The target is a protein containing a twin-arginine translocation signal domain. Its binding site runs across several strands and the loops bearing M43, F44 and Y100 to F103, with helical R3 and E105 at the edge.

Target sequence: MKRREFLKKASTVATIGGVVATAGCIGGGGGLEIQSHRASSGMFGGLEIVGTAKNTSSRTLSYAQVEAVFYDSRGTQLESGFDNINNLGAGRTWEFSIPYLGFDESRVHSYEVFAR

The starting design is a 94-residue minibinder that faces the site mainly with helix 2, flanked by helices 1 and 5.

Starting sequence: ENAFLKMLKNVSPRTQKKVQYIMAFIFRLAKALGDDPKKMRELKRLYDKMLRTDYSNKEEFKEFIEEFIEFFLSLSPEIRDEFSDNFIRIFLNQ

All the complexes here are computer models, so every binding outcome is a prediction rather than a measurement. Each variant is made from the running best and compared with it. Substitutions are always in the binder, and target residues are identified as such.

What does Y21D/F27M/I90H do to the starting design? Y21 hydrogen-bonds to target E48 and S97 and lies against target M43, F44 and P99. F27 covers target L101 to F103, and I90 meets target M43 and F44. The modelled interaction gets weaker, and no reliable pose emerges. Losing two aromatic rings and bringing an acid near target E48 could both hurt, but the effects cannot be separated.

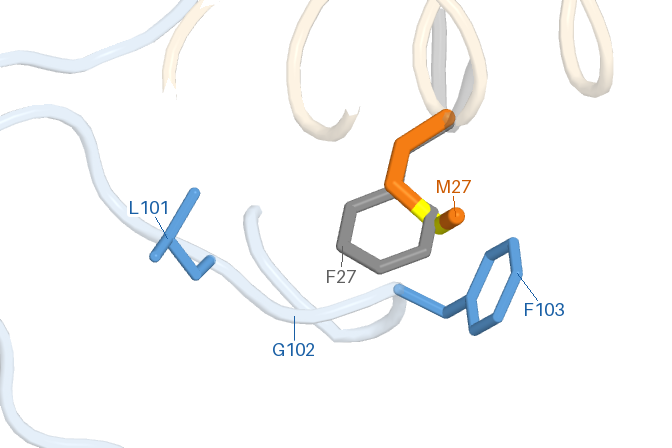
F27M is overlaid on the earlier pose beside target L101, G102 and F103, with the old side chain gray, the new one orange and target residues blue. In every panel, a dashed line is a polar contact in that particular model; the discussion ignores those that don't recur across predictions.

How does Y21R/M23V fare? It replaces the same tyrosine and shortens M23, which touches target L101. The result is a weaker modelled interaction with an uncertain placement. Arginine may be an imperfect stand-in for the ring, or valine may offer too little surface.

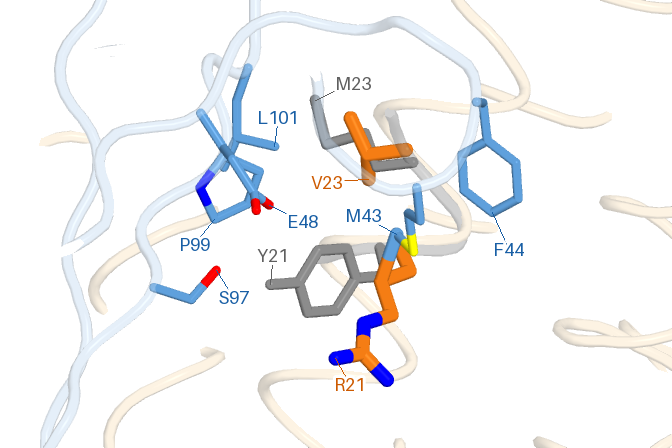
Y21R and M23V are shown with target M43, F44, E48, S97, P99 and L101.

What follows from K9R/F27K, given that K9 rests on target F82 and F27 on target L101 to F103? Predicted binding weakens, and the binder finds no dependable position. K9R keeps its charge, so the likelier cause is lysine replacing a ring on a nonpolar patch.

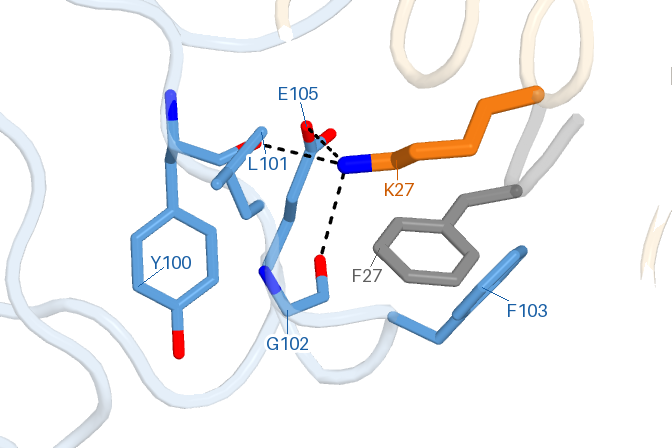
F27K is shown near target Y100 to F103 and E105.

What about Y21R/R28A/N86E? Besides Y21, this changes R28 and N86, which hydrogen-bond to the backbone of target F44 and M43, respectively, and both touch target F44. The modelled interaction stays about the same, and the starting design remains the running best. The pose shifts: R21 meets target M43, while A28 and E86 touch target F44. The hydrogen bonds at these positions vanish, but new contacts from L8 to target F82 and from I26 to target F103 may compensate.

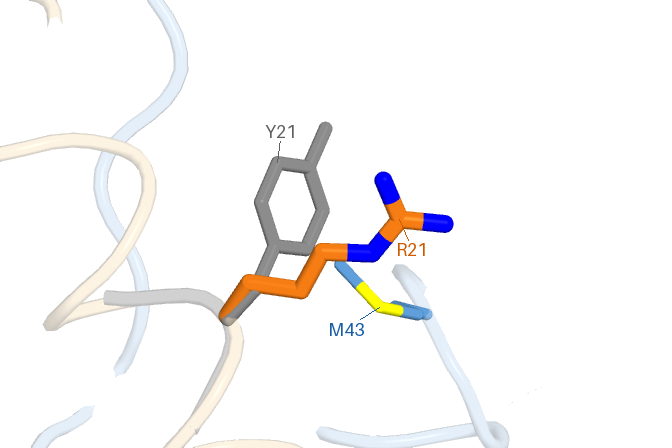
Y21R is shown by target M43, with the old binder overlaid on the new pose.

How does the interface respond to A24H/N86I/R89L? A24 and N86 sit against target F44, and N86 and R89 contact target M43. The modelled interaction weakens, leaving no trustworthy pose. Histidine might fit poorly in alanine's place, although the helix 5 substitutions could equally be responsible.

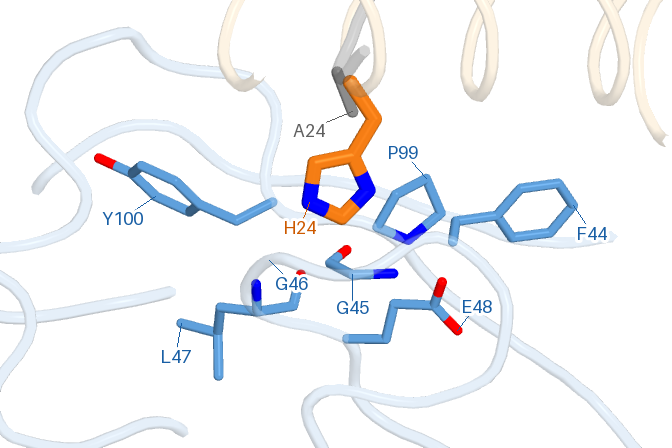
A24H is shown among target F44 to E48, P99 and Y100.

What happens with Q20H/F25L/N86L? Q20 hydrogen-bonds to the backbone of target F82 and touches target L101, N86 bonds to the backbone of target M43, and F25 has no lasting contact. The modelled interaction is much weaker, and its geometry is unresolved. Histidine may fail to reproduce glutamine's backbone bond, and leucine cannot reproduce asparagine's.

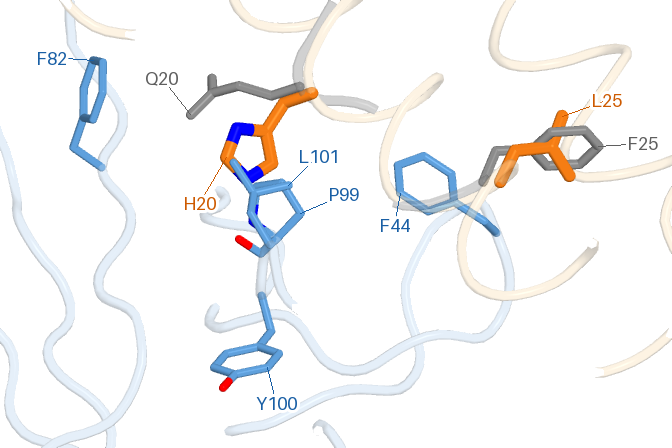
Q20H and F25L are overlaid on the earlier pose near target F44, F82 and P99 to L101.

Neither G34, in a loop, nor F83, in helix 5, holds a steady target contact, so what does G34K/F83K do? The modelled interaction gets stronger, and this variant becomes the running best. K34 stays clear of the target, while K83 grazes target S41, G42, M43 and G45. Elsewhere, L5 gains target L101 and R28 gains target G46, though R89 loses target M43. A small adjustment in seating may help, but the contacts do not clearly explain the gain.

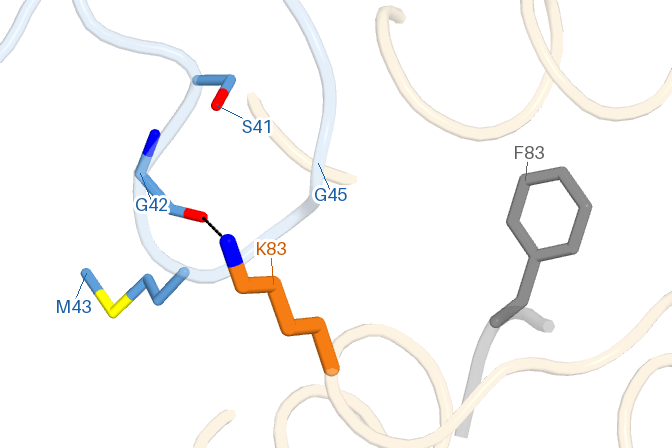
F83K is shown near target S41, G42, M43 and G45, with the old binder overlaid on the new pose.

With both lysines carried forward, how does F25H/F27K/A32E compare? F25 now brushes target F44, F27 covers target L101 to F103, and A32 has no steady partner. Predicted binding becomes much weaker, with no convincing pose. F27K has accompanied a loss before, suggesting that this patch prefers a ring to a charge, though the substitution is never isolated.

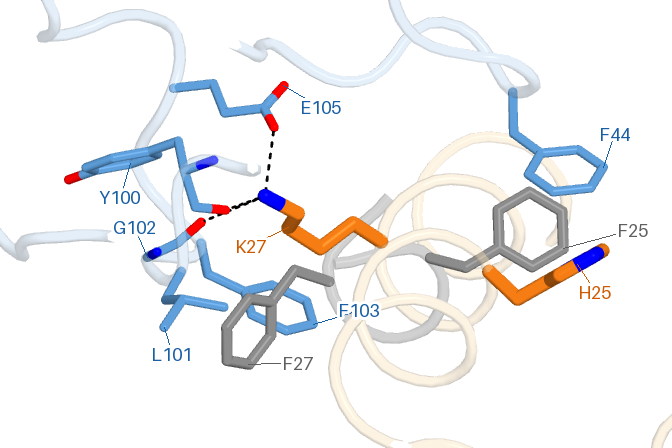
F27K and F25H are shown with target F44, Y100 to F103 and E105.

What if the pair is F25H/K31E? F25 skims target F44, and K31 lightly touches target F103, E105 and S106. The modelled interaction is far weaker, and the binder cannot be placed with confidence. Reversing the charge beside target E105 plausibly creates repulsion, although F25H may contribute.

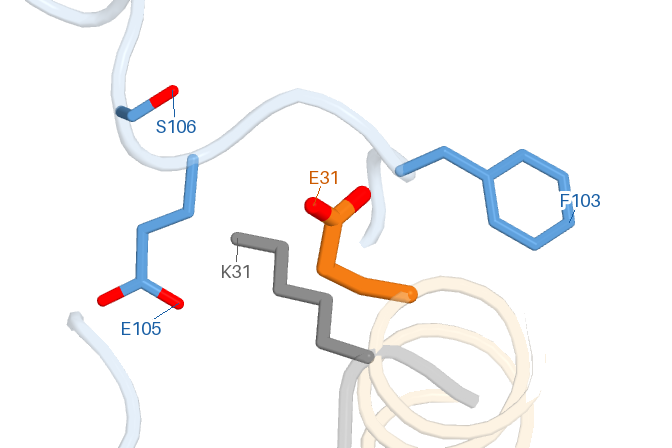
K31E is shown beside target F103, E105 and S106.

How does K31E/L51M do, pairing that charge reversal with a change at L51, a helix 3 residue without steady target contact? The modelled interaction gets weaker. E31 remains at the fringe of target F103 and E105, and M51 gains no partner. A new hydrogen bond from R28 to the backbone of target G102 does not rescue the variant, which is consistent with an unfavorable meeting of two acids.

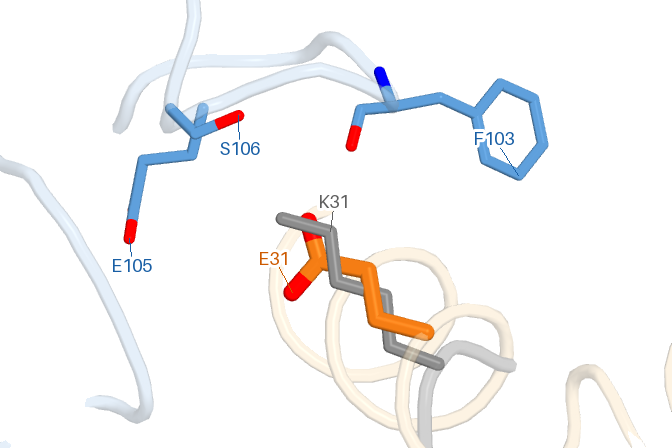
K31E is shown in this variant with target F103, E105 and S106.

What comes of A24L/A30Y, which enlarges one alanine lying against target F44 and another just reaching target F103? The modelled interaction is essentially unchanged, so the running best stands. Y30 settles against target F103, but L24 gives up target F44 and only skims target G46 and P99 to L101. L5 also loses target L101, so gains and losses may cancel.

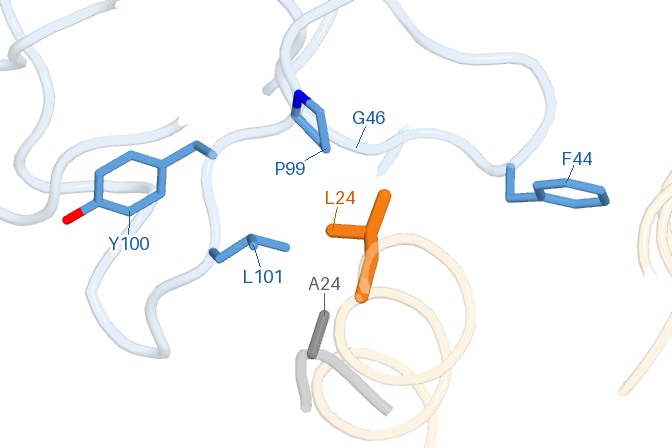
A24L is shown among target F44, G46 and P99 to L101.

Where does K9R/Y21R/M23V lead? K9 touches target F82, M23 touches target L101, and Y21 lies on target F44 and P99 while bonding to target E48 and S97. It leads to a weaker modelled interaction. V23 keeps its contact, but R9 loses target F82, and R21 merely brushes target F44. K17 also loses its bond to target S97. Tyrosine's missing contacts probably matter, although the earlier shifted pose shows that R21 can be accommodated in other company.

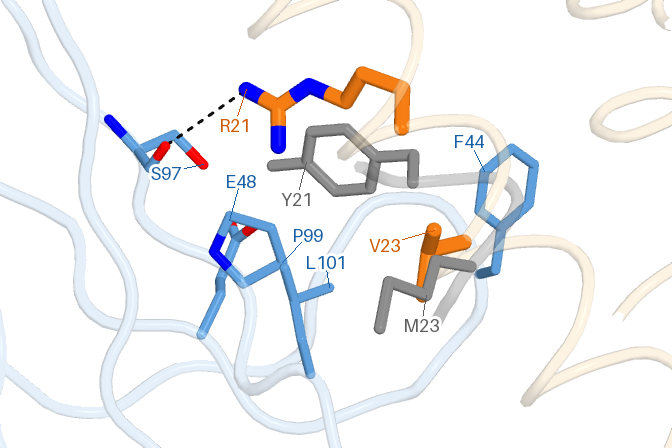
Y21R and M23V are shown near target F44, E48, S97, P99 and L101.

What is the effect of Q16S/F25H/K31R? Q16 lies on target F82 and hydrogen-bonds to target N84, F25 skims target F44, and K31 loosely meets target F103, E105 and S106. The modelled interaction becomes much stronger, making this the new running best. R31 forms a salt bridge with target E105, rests against target F103 and hydrogen-bonds to its backbone, despite the like charge of target R3 nearby. S16 and H25 touch the target only lightly, while L8 gains target F82 and Q20 gains target P99. Arginine's long reach and multiple hydrogen-bond donors offer a plausible explanation, but the gain belongs to the substitutions together.

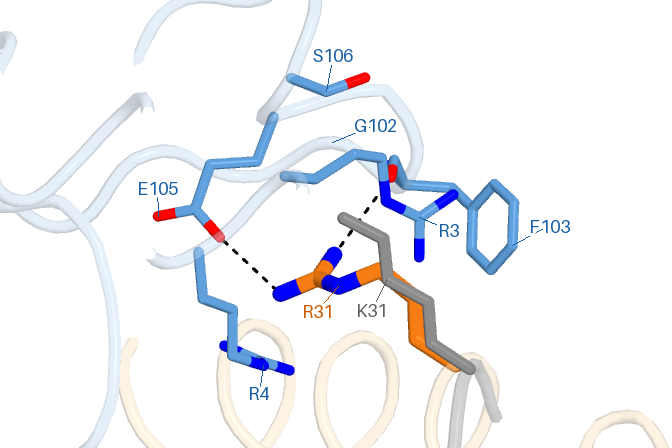
K31R is shown with target R3, R4, G102, F103, E105 and S106.

From this design, what does S16Q/S84G bring? It restores glutamine where S16 grazes target F82, and replaces the binder's S84, which has no steady contact. The modelled interaction weakens sharply, and no settled pose remains. Glycine may destabilize helix 5, or serine at position 16 may matter more than its contacts suggest.

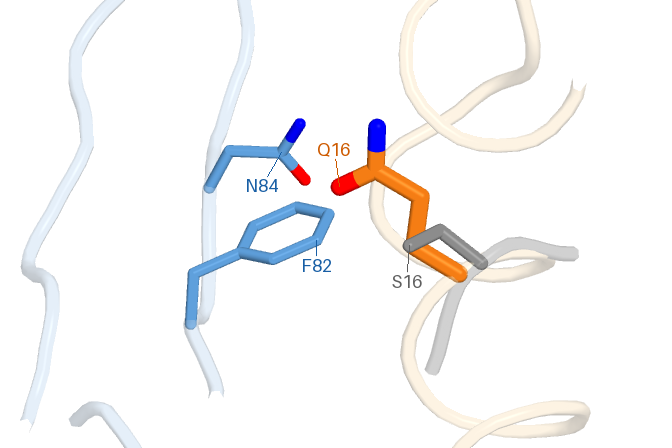
S16Q is overlaid on the earlier pose beside target F82 and N84.

How does L5T/Y21H compare? L5 spans target F82 and L101, while Y21 combines contact with target F44 and P99 with bonds to target E48 and S97. Predicted binding is weaker. T5 retains only target F82, H21 just reaches target F44, and Q20 loses target F82 and P99. Both replacements seem too short to preserve this network.

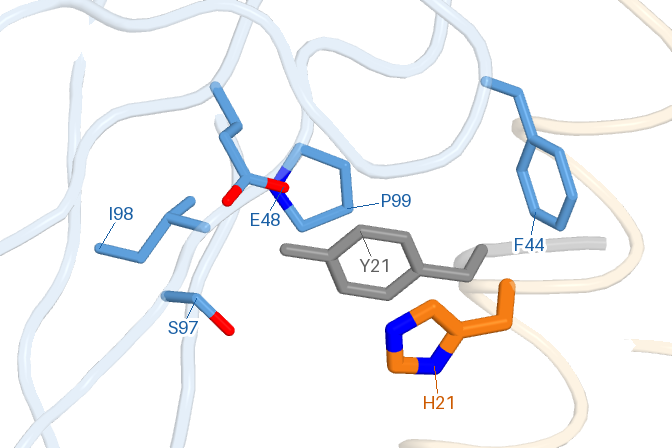
Y21H is shown with target F44, E48 and S97 to P99.

What results from L5Q/K9Y/R31W? L5 touches target F82 and L101, K9 touches target F82 and hydrogen-bonds to target Q65, and R31 engages target F103 and E105. The modelled interaction gets weaker. Q5 loses steady contact, Y9 lies against target Q65 and F82 without the bond, and W31 keeps only nonpolar contact with target F103. Aromatic bulk apparently does not make up for the lost polar bonds and leucine contacts.

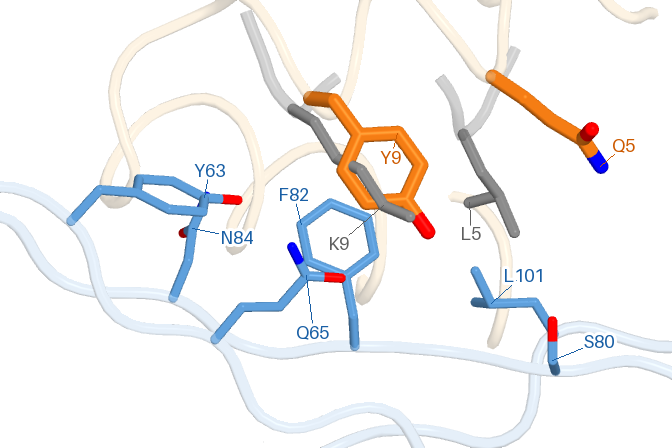
K9Y and L5Q are shown near target Y63, Q65, S80, F82, N84 and L101.

What does L5Q/K17N/Q20E do? Along with L5, it replaces K17, which forms a salt bridge with target D83 and bonds to target S97, and Q20, which bonds to the backbone of target F82. The modelled interaction is much weaker, with no credible pose. Asparagine lacks lysine's charge, and glutamate cannot donate a hydrogen bond as glutamine does, so several anchors may fail together.

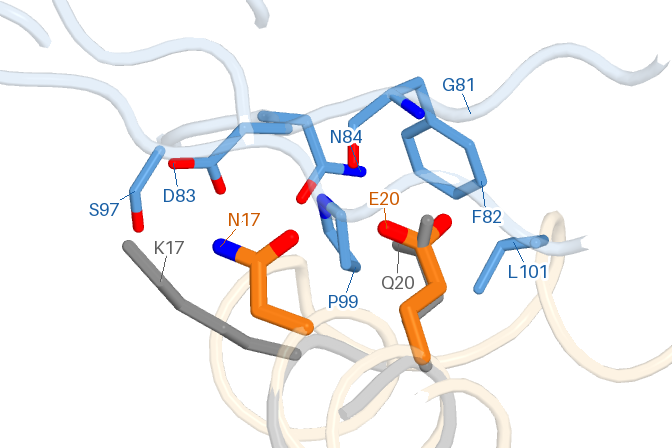
Q20E and K17N are overlaid on the earlier pose near target G81 to N84, S97, P99 and L101.

The best design overall carries Q16S/F25H/K31R/G34K/F83K. Its modelled interaction is much stronger than that of the start, and its interface is predicted with confidence.

Final sequence: ENAFLKMLKNVSPRTSKKVQYIMAHIFRLARALKDDPKKMRELKRLYDKMLRTDYSNKEEFKEFIEEFIEFFLSLSPEIRDEKSDNFIRIFLNQ

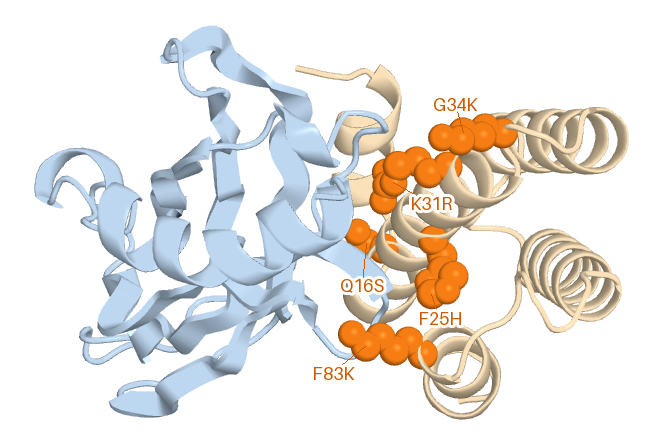
The whole final complex shows the target in pale blue and the binder in pale orange, with side chains that differ from the start as orange spheres.

For this target, the predictions favor nonpolar contact secured by well-placed polar bonds, though no position is tested alone. L5, L8, M23 and an aromatic F27 cover target F82, L101 and F103. Tyrosine at position 21 offers a ring for target F44 and P99 and a hydroxyl for target E48 and S97. Glutamine at 20 bonds to the backbone of target F82, while K9 reaches target Q65. Positive side chains meet the target's acids, with K17 at target D83 and R31 at target E105. The models argue against lysine at 27, glutamate at 31, shorter side chains at 21 or polar ones at 5, and against trading the polar anchors for bulk alone.